Fitting a minibinder to Streptomyces SUFU

This site on the Streptomyces Suppressor of fused protein (SUFU) mixes greasy helix surfaces with loops and exposed charges. A binder has to cover the nonpolar parts while leaving charged groups with partners or access to water.

Target sequence: MFQSQRRRQAIAGVETHVRGFFAGHAVTVDDFDLGFGRRAAVPGLRILTVSPGPRADSWAYVTAGCWSTAESNGHGLEFVLTAPARDDRFADLLAMTAYYHASHRLDLGHSLPIGEPWLAGSPCDHLLVSLPYLHGPGLEQCPLPDGHARILWVLPVTAAEMAYRREHGHEALEQLFDEQAFVPTDPLRPSVA

Starting binder: DDDDDDDEEIKEVLKDIQRFLYRLKNYGDYGDEYREEFGNFPDDDEIKDLVDELLDLIDKLFRDLENDEADDDDFDKFWILFFKLWRRLRR

A model of the two together, with the target as the first chain:
Amino acid sequence: MFQSQRRRQAIAGVETHVRGFFAGHAVTVDDFDLGFGRRAAVPGLRILTVSPGPRADSWAYVTAGCWSTAESNGHGLEFVLTAPARDDRFADLLAMTAYYHASHRLDLGHSLPIGEPWLAGSPCDHLLVSLPYLHGPGLEQCPLPDGHARILWVLPVTAAEMAYRREHGHEALEQLFDEQAFVPTDPLRPSVA
Amino acid sequence: DDDDDDDEEIKEVLKDIQRFLYRLKNYGDYGDEYREEFGNFPDDDEIKDLVDELLDLIDKLFRDLENDEADDDDFDKFWILFFKLWRRLRR
């Protein structure tokens, strides 16, 4: 079996799934291998940018290429980031997440530092891999020709929230989110921890 | 417990990034052929410094992985610097 064909089919499969879930939204696709060619750590990586529409008032960015790079026995991940506006920076954050995932397999509950706020003025400088509860299992569960991808949410969070999670566990952090009615798409939201 | 499998995946990605960084470092030496493949990268001292720092850190990470001394702080530093290089190349 040719891996480049399998990769192209998987990337197309993710795009078809995302377009189907977001029917009625405008979707644009950007290549994010930066001209590294077929030598990049996530070959063929694309970022799908979904404008607001019938499903959601926010923007969504979805990877296509993480599953084909890092799947195991047909099971692997893609990532979604939700944002209040269109900004190429959000696509860059997802591309960076994809490269990190190729090296340090991410899963639900894992996090990575950004090294700066995800937006100017935001206290959020980490990304947390979460269930995509803004969109639900209809987006999350992505069947593919040769397997199955889960599209997981990368949620901007604060260092204090990550310290709280490390000390008290993921469920405790989610309880804080629920109790404080945090607005995940507000780039200036205060820390809950 | 599957550190050996995780280490090999990490090393493979680091080798791919290292190969890319050496191509960036030698950009001027490859001339027109290099420009056709990768376009024009800026001749920017900050980019050159980031590339050199990342290459040194990759060498350290390879040694640390071989010695079972890999440090999460060094990996975090590597990814933060690589993300910074990425953002500079995209401008």
């Amino acid at each position: 079996m040719f891996q480049s064909q399998r990769r192209r089919q998987a990337i197309a499969g993710v795009e078809t799934h995302v377009r189907g879930f977001f029917a009625g939204h405008a979707v644009t696709v950007d290549d994010f291998d930066l001209g590294f060619g077929r030598r990049a750590a996530v070959p063929g990586l694309r970022i799908l940018t979904v404008s607001p529409g019938p499903r959601a008032d926010s923007w969504a960015y979805v990877t296509a290429g993480c599953w084909s790079t890092a799947e195991s026995n047909g099971h692997g991940l893609e990532f979604v980031l939700t944002a209040p506006a269109r900004d190429d920076r959000f696509a860059d954050l997802l591309a960076m997440t994809a490269y990190y995932h190729a090296s340090h397999r991410l899963d639900l509950g894992h996090s990575l530092p950004i090294g700066e706020p995800w937006l100017a003025g935001s206290p959020c400088d980490h990304l947390l891999v979460s269930l995509p509860y803004l969109h639900g299992p209809g987006l999350e569960q992505c069947p593919l020709p040769d397997g199955h991808a889960r599209i997981l949410w990368v949620l901007p969070v604060t260092a204090a929230e990550m310290a709280y999670r490390r000390e008290h566990g993921h469920e405790a952090l989610e309880q804080l989110f629920d109790e404080q009615a945090f607005v995940p798409t507000d780039p200036l939201r205060p820390s809950v921890a | 417990d599957d550190d050996d499998d995780d280490d090999e995946e990490i090393k493979e990605v680091l080798k791919d990034i290292q190969r890319f960084l050496y191509r960036l470092k030698n950009y001027g030496d490859y001339g027109d052929e290099y420009r056709e493949e990768f376009g024009n990268f800026p001749d920017d001292d900050e980019i050159k410094d980031l590339v050199d720092e990342l290459l040194d850190l990759i060498d350290k990470l390879f040694r640390d992985l071989e010695n079972d001394e890999a440090d999460d702080d060094d990996f975090d530093k590597f990814w933060i610097l690589f993300f910074k290089l990425w953002r500079r190349l995209r401008r």

Every structure and binding outcome here is a computed prediction; nothing is measured. Each variant edits the incumbent, the best binder so far, which stays until beaten. Residues belong to the binder unless marked as the target's.

1. Q: Glu9 pairs with target Arg105, Asp76 grazes target Pro113, and Trp79 lies against target Tyr99, Tyr100, Ser103 and His104. Would Glu9→Trp, Asp76→Met and Trp79→Val outcompete the incumbent? A: No, the variant is predicted to lose. The pose shifts: Trp9 meets target Ala41, Met76 covers target Tyr100 and Pro113, and Val79 retains only target Tyr100. Losing the broad indole ring is a plausible cost.

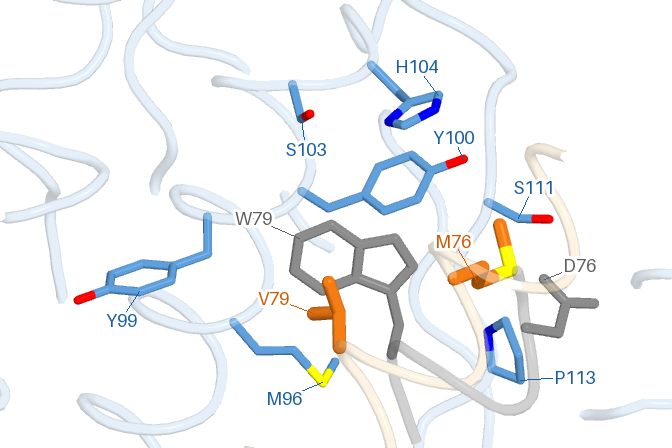
Trp79→Val and Asp76→Met near target Tyr100, His104 and Pro113, with old side chains gray, new ones orange and target residues blue. Here and below, any dashes link polar atoms that lie close in one sampled model; a bond that most other predictions lack is treated as absent in the text.

2. Q: Phe20 touches target Phe36, while Trp86 spans target Phe32, Leu34, Ala95, Met96 and Tyr99. Are Phe20→Met and Trp86→Tyr expected to enhance or reduce affinity? A: Expected to reduce it. Met20 keeps its partner, but Tyr86 gives up target Phe32 and Tyr99 while gaining Asp92. The smaller ring probably covers this nonpolar patch less well.

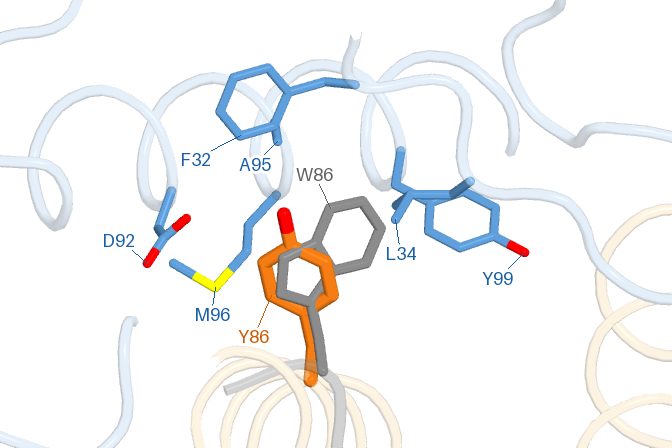
Trp86→Tyr among target Phe32, Leu34, Met96 and Tyr99.

3. Q: Arg23 has no steady partner, Phe75 touches target His104, and Phe83 rests on target Met96 and Leu112. With Arg23→Lys, Phe75→Tyr and Phe83→Arg, should we expect improvement? A: No, expect a steep decline. No reliable binding arrangement emerges. Putting arginine's charge against greasy residues is one suspect.

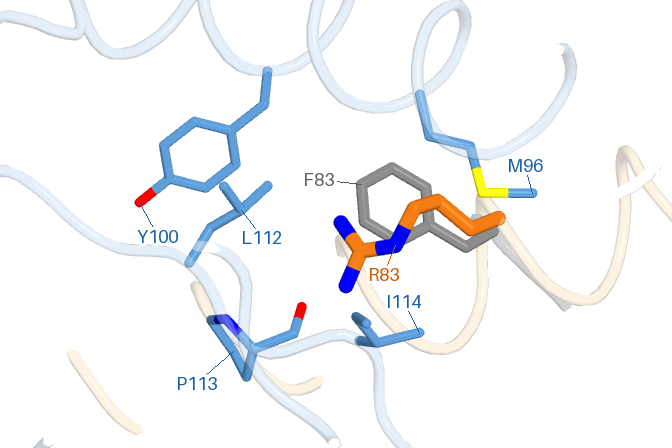
Phe83→Arg, overlaid on the incumbent's pose, near target Met96 and Leu112.

4. Q: Ile80 contacts target Pro113 and Gly115, Phe83 contacts target Met96 and Leu112, and Arg90 contacts target Phe32 and Asp92. Where do Ile80→Phe, Phe83→Met and Arg90→Tyr land relative to the incumbent? A: Far below it in the prediction. With no dependable pose, crowding at position 80 and the loss of Arg90's salt bridge are only guesses.

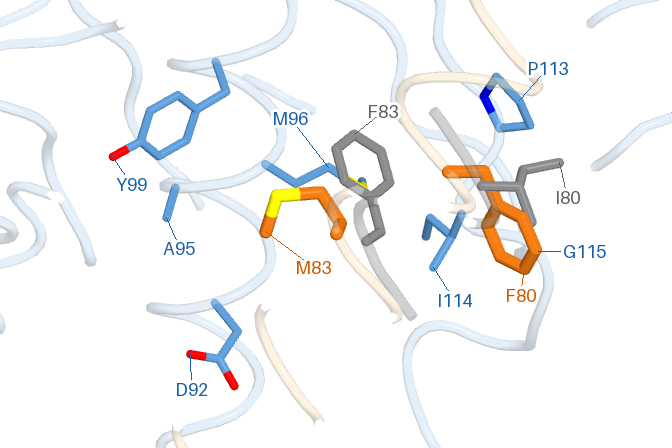
Phe83→Met and Ile80→Phe near target Met96, Pro113 and Gly115.

5. Q: Glu9 pairs with target Arg105, Val13 touches target Ala41, Ala102 and Ser103, and Glu37 grazes target Gly35. Would Glu9→Val, Val13→Leu and Glu37→His outcompete the incumbent? A: Plausibly not; the models look evenly matched. In a shifted pose, Val9 has no steady contact and Leu13 keeps only target Ala41. His37 reaches target Phe32 and Leu34, and Glu12 pairs with target Arg39, perhaps offsetting those losses.

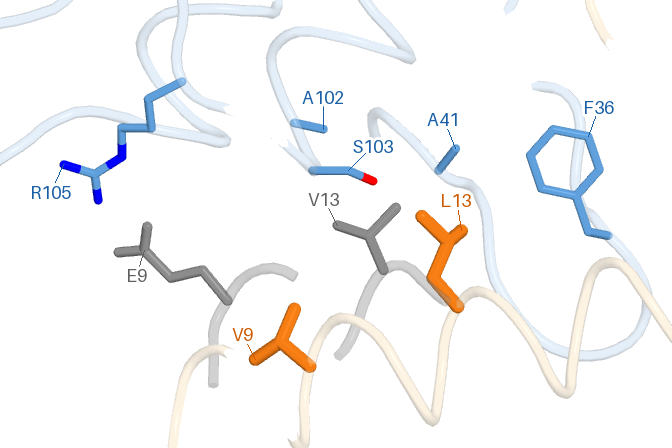
Val13→Leu and Glu9→Val near target Ala41, Ser103 and Arg105.

6. Q: Phe75 packs against target His104. Is Phe75→Asp expected to enhance or reduce affinity? A: Expected to reduce it. Asp75 hydrogen-bonds to that histidine, while Trp79 loses its own bond to it. A small carboxylate, costly to strip of water, seems a poor substitute for ring packing.

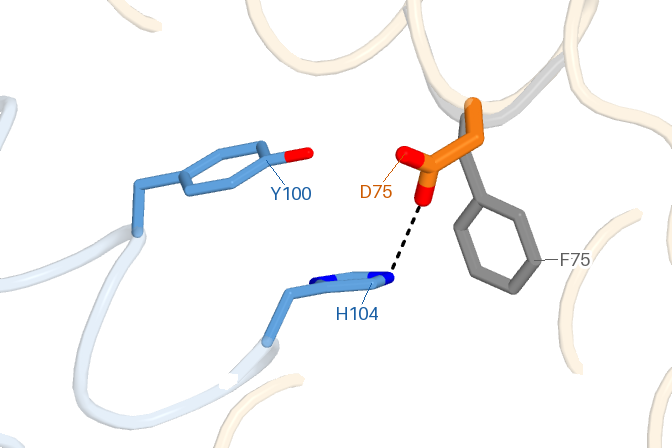
Phe75→Asp beside target Tyr100 and His104.

7. Q: Phe83 sits on target Met96 and Leu112. If we introduce Phe83→Val, should the binder improve? A: Yes, improvement is expected, and this variant becomes the incumbent. Val83 touches target Met96 and Ile114, while Trp79 trades target Ser103 and His104 for Met96. The smaller side chain may let the helix settle differently, though the contacts do not clearly explain the gain.

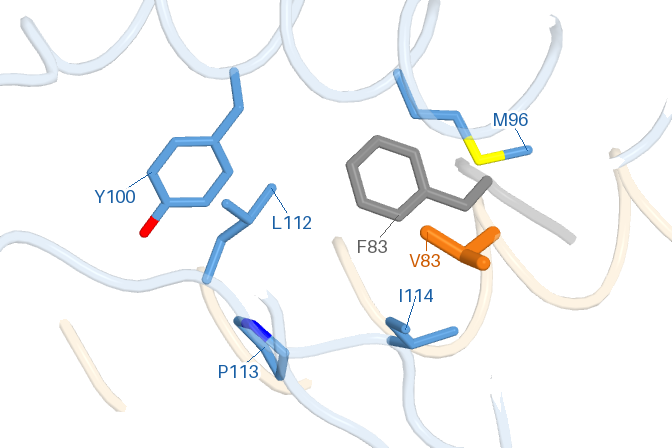
Phe83→Val near target Met96, Leu112 and Ile114.

8. Q: Ile10 touches target Ser103 and His104, Phe20 skims target Leu34 through Phe36, and Arg23 lacks a steady partner. Where do Ile10→Ala, Phe20→Glu and Arg23→Tyr land? A: Far below the incumbent, as modelled. The binder finds no convincing placement. Trimming Ile10 may remove useful packing, but the edits cannot be separated.

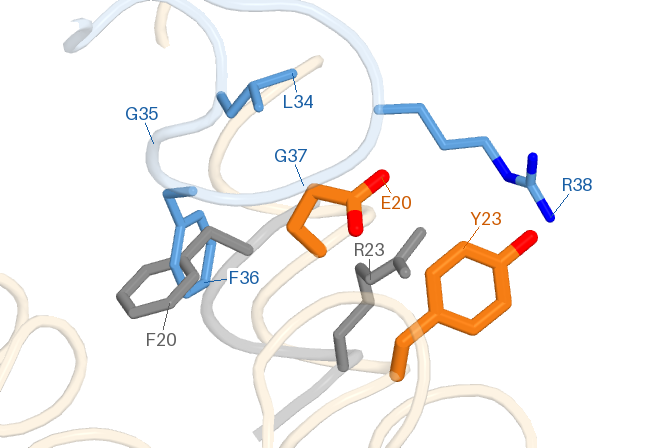
Phe20→Glu and Arg23→Tyr near target Leu34, Phe36 and Arg38.

9. Q: Phe82 contacts target Leu34, and Arg90 forms a salt bridge with target Asp92. Would Phe82→Val and Arg90→His outcompete the incumbent? A: No, a heavy loss is predicted. The pose becomes uncertain. Valine offers less surface and histidine is shorter than arginine and mostly neutral, so either could be responsible.

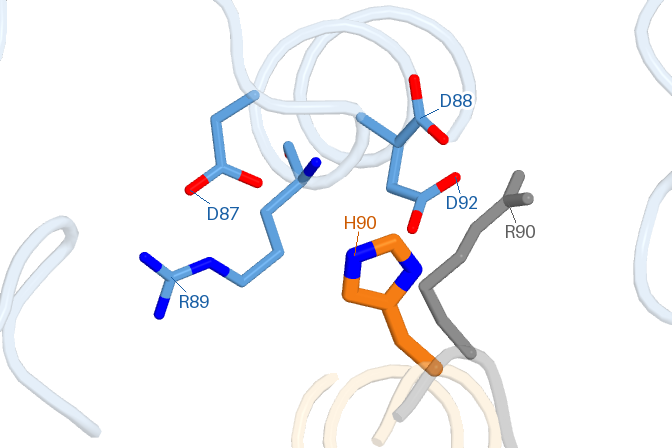
Arg90→His, overlaid on the incumbent's pose, near target Arg89 and Asp92.

10. Q: Glu37 brushes target Phe36, and Val83 touches target Met96 and Ile114. Are Glu37→Lys and Val83→Tyr expected to enhance or reduce affinity? A: Expected to enhance it, and both carry forward. Lys37 pairs with target Asp31, bonds to the target's Asp33 backbone and leans on its Phe36. Tyr83 adds target Asp92, Leu93 and Glu116. Lysine plausibly suits the acidic stretch, and tyrosine's hydroxyl may suit the greasy patch's polar edge better than the original phenylalanine. Neither edit is tested alone.

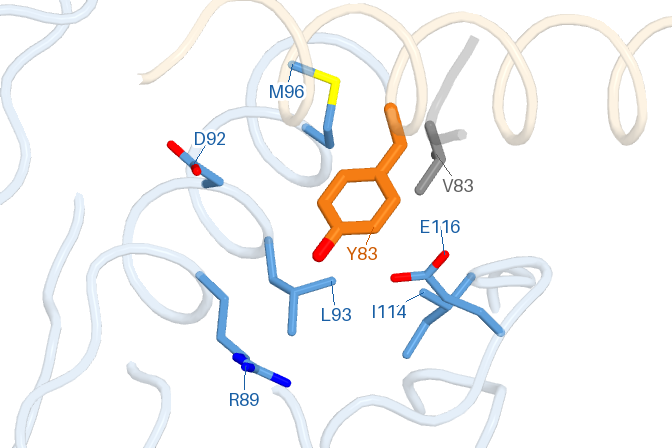
Val83→Tyr among target Asp92, Leu93, Met96, Ile114 and Glu116.

11. Q: Glu9 pairs with target Arg105, and Phe20 rests on target Leu34. With Glu9→Ala and Phe20→Glu, should we expect improvement? A: No, expect no meaningful change. Ala9 only brushes the target, Glu20 lies on target Gly35 and Phe36, and Lys37 loses its contacts. Glu9's salt bridge appears dispensable, consistent with variant 5.

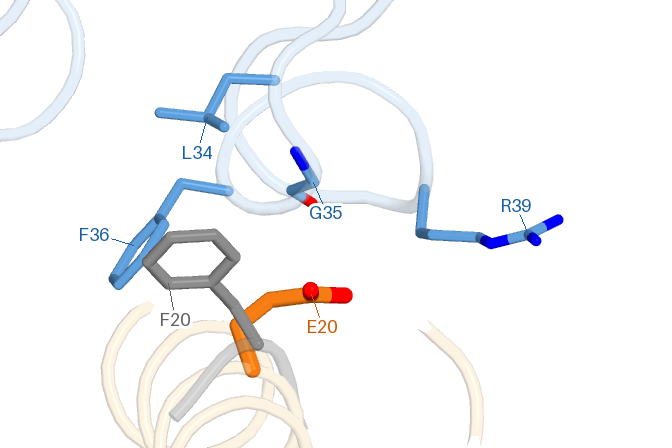
Phe20→Glu beside target Leu34, Gly35 and Phe36.

12. Q: Glu9 pairs with target Arg105, while Arg87 pairs with target Asp92 and lies near the like-charged target Arg89. Where do Glu9→Gly and Arg87→Leu land? A: Far below the incumbent in the prediction. Gly9 scarcely makes contact, and Leu87 keeps only target Arg89. Since other variants tolerate losing Glu9, suspicion falls on Arg87's missing salt bridge or glycine's tendency to loosen helices.

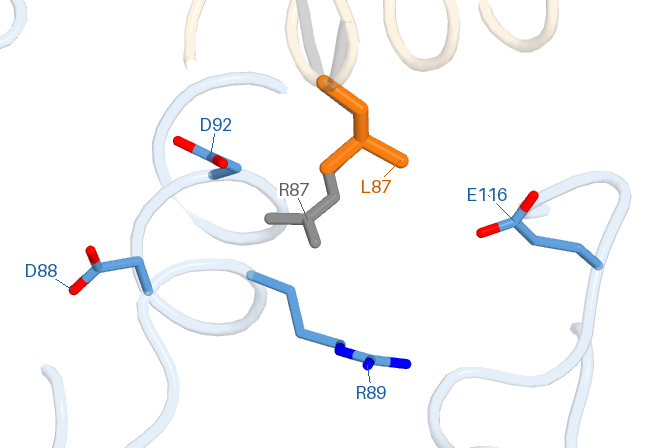
Arg87→Leu near target Arg89 and Asp92.

13. Q: Glu33 pairs with target Arg38, and Phe75 touches target His104. Would Glu33→Gln and Phe75→Gly outcompete the incumbent? A: No, the variant is predicted to lose badly. Gln33 exchanges the salt bridge for contact with target Phe36, and Gly75 holds nothing steadily. Removing the ring probably hurts, as in variant 6, and glycine may also weaken the helix.

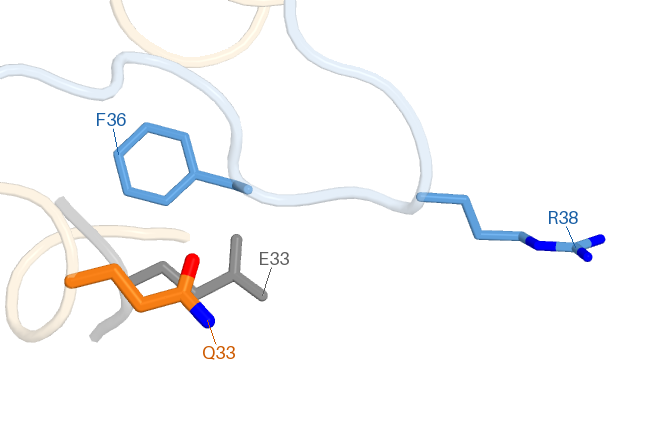
Glu33→Gln beside target Phe36 and Arg38.

14. Q: Asp16 touches target Ala40 and bonds to the target's Ala41 backbone, while Asp76 touches target Pro113. Are Asp16→Glu and Asp76→His expected to enhance or reduce affinity? A: Expected to reduce it. Glu16 moves to target Arg39, losing the backbone bond, and His76 adds target Tyr100 as Trp79 loses some contacts. The larger side chains may disturb the fit.

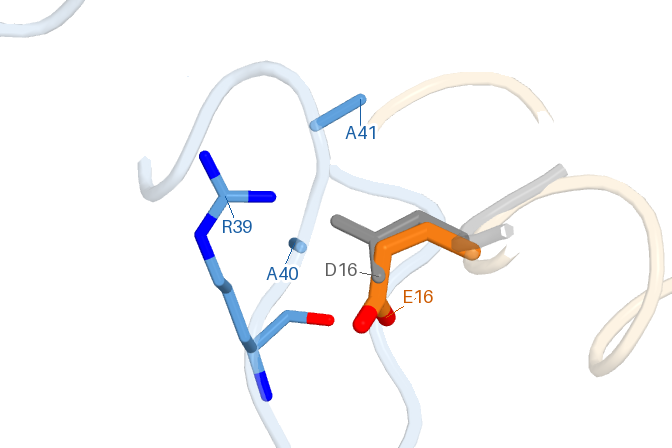
Asp16→Glu beside target Arg39, Ala40 and Ala41.

15. Q: Asp16 bonds to the target's Ala41 backbone, Arg19 sits near the like-charged target Arg39, and Phe20 touches target Leu34. With Asp16→Ala, Arg19→Glu and Phe20→Glu, should the binder improve? A: Yes, improvement is expected, and all three carry forward. Ala16 fits against target Arg39 and Ala41, and Glu19 turns repulsion into a salt bridge. Glu20 hydrogen-bonds to target Tyr99 and the target's Ala41 backbone. Because Glu20 brings no gain in variants 8 and 11, it may need Asp16 to vacate that backbone site.

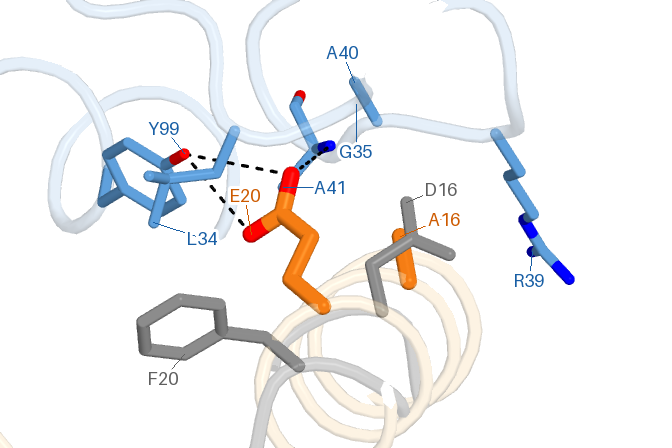
Phe20→Glu and Asp16→Ala near target Arg39, Ala41 and Tyr99.

16. Q: Glu20 bonds to target Ala41 and Tyr99, Tyr34 touches target Phe36, and Phe75 touches target His104. Where do Glu20→Tyr, Tyr34→Phe and Phe75→Leu land? A: Below the incumbent, as modelled. Tyr20 retains only target Leu34, while Phe34 and Leu75 merely graze their partners. Lost hydrogen bonds and looser packing probably both contribute.

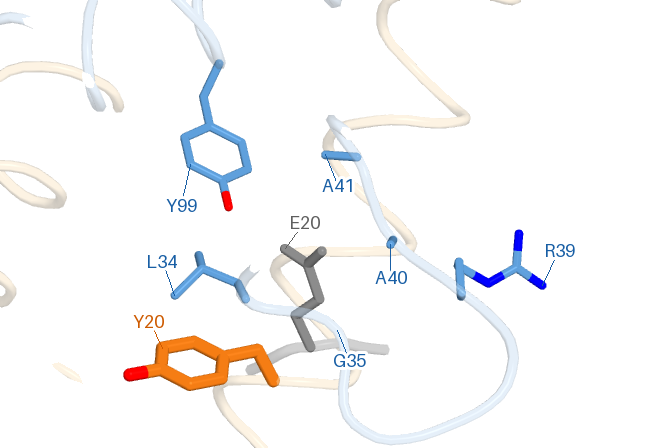
Glu20→Tyr near target Leu34, Ala41 and Tyr99.

17. Q: Ile80 contacts target Pro113 and Gly115, and Phe82 covers target Met96 and Tyr99. Would Ile80→Pro and Phe82→Leu outcompete the incumbent? A: No, the variant is predicted to lose. Pro80 adds target Ile114, but Leu82 only skims target Tyr99. Proline may distort the helix, and leucine appears to lack the ring's reach.

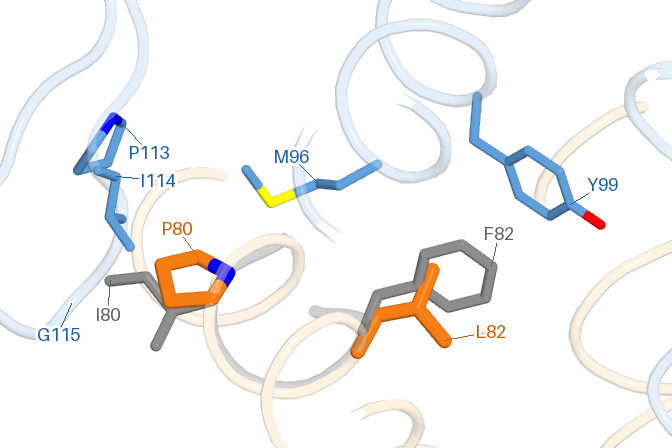
Ile80→Pro and Phe82→Leu near target Met96, Tyr99 and Pro113.

The best design is variant 15, predicted to bind far better than the start, with a confidently modelled interface. It differs from the start by Asp16→Ala, Arg19→Glu, Phe20→Glu, Glu37→Lys and Phe83→Tyr.

Final binder: DDDDDDDEEIKEVLKAIQEELYRLKNYGDYGDEYREKFGNFPDDDEIKDLVDELLDLIDKLFRDLENDEADDDDFDKFWILFYKLWRRLRR

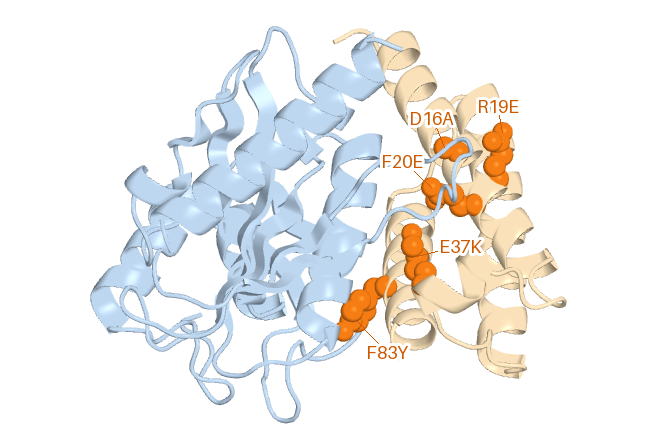
The final complex, with the target pale blue, the binder pale orange and side chains that differ from the start as orange spheres.

The predictions favor an aromatic face on the binder's fourth helix: Phe75 against target His104, Trp79 and Phe82 around target Met96 and Tyr99, and Trp86 reaching target Phe32 and Leu34. At position 83, valine beats phenylalanine, and the best design uses tyrosine to span nonpolar and acidic neighbors.

Around this core, they favor matched charges: Glu19 for target Arg39, Lys37 for target Asp31 and Arg87 for target Asp92. Small Ala16 accompanies Glu20, which accepts hydrogen bonds from target Ala41 and Tyr99. Glu9 seems replaceable.

They disfavor shrinking the rings at 75, 79, 82 and 86, replacing Arg87 or Arg90, adding charge at 75 or 83, and putting glycine or proline in the helices. Most of these preferences come from combined edits, so individual contributions remain uncertain.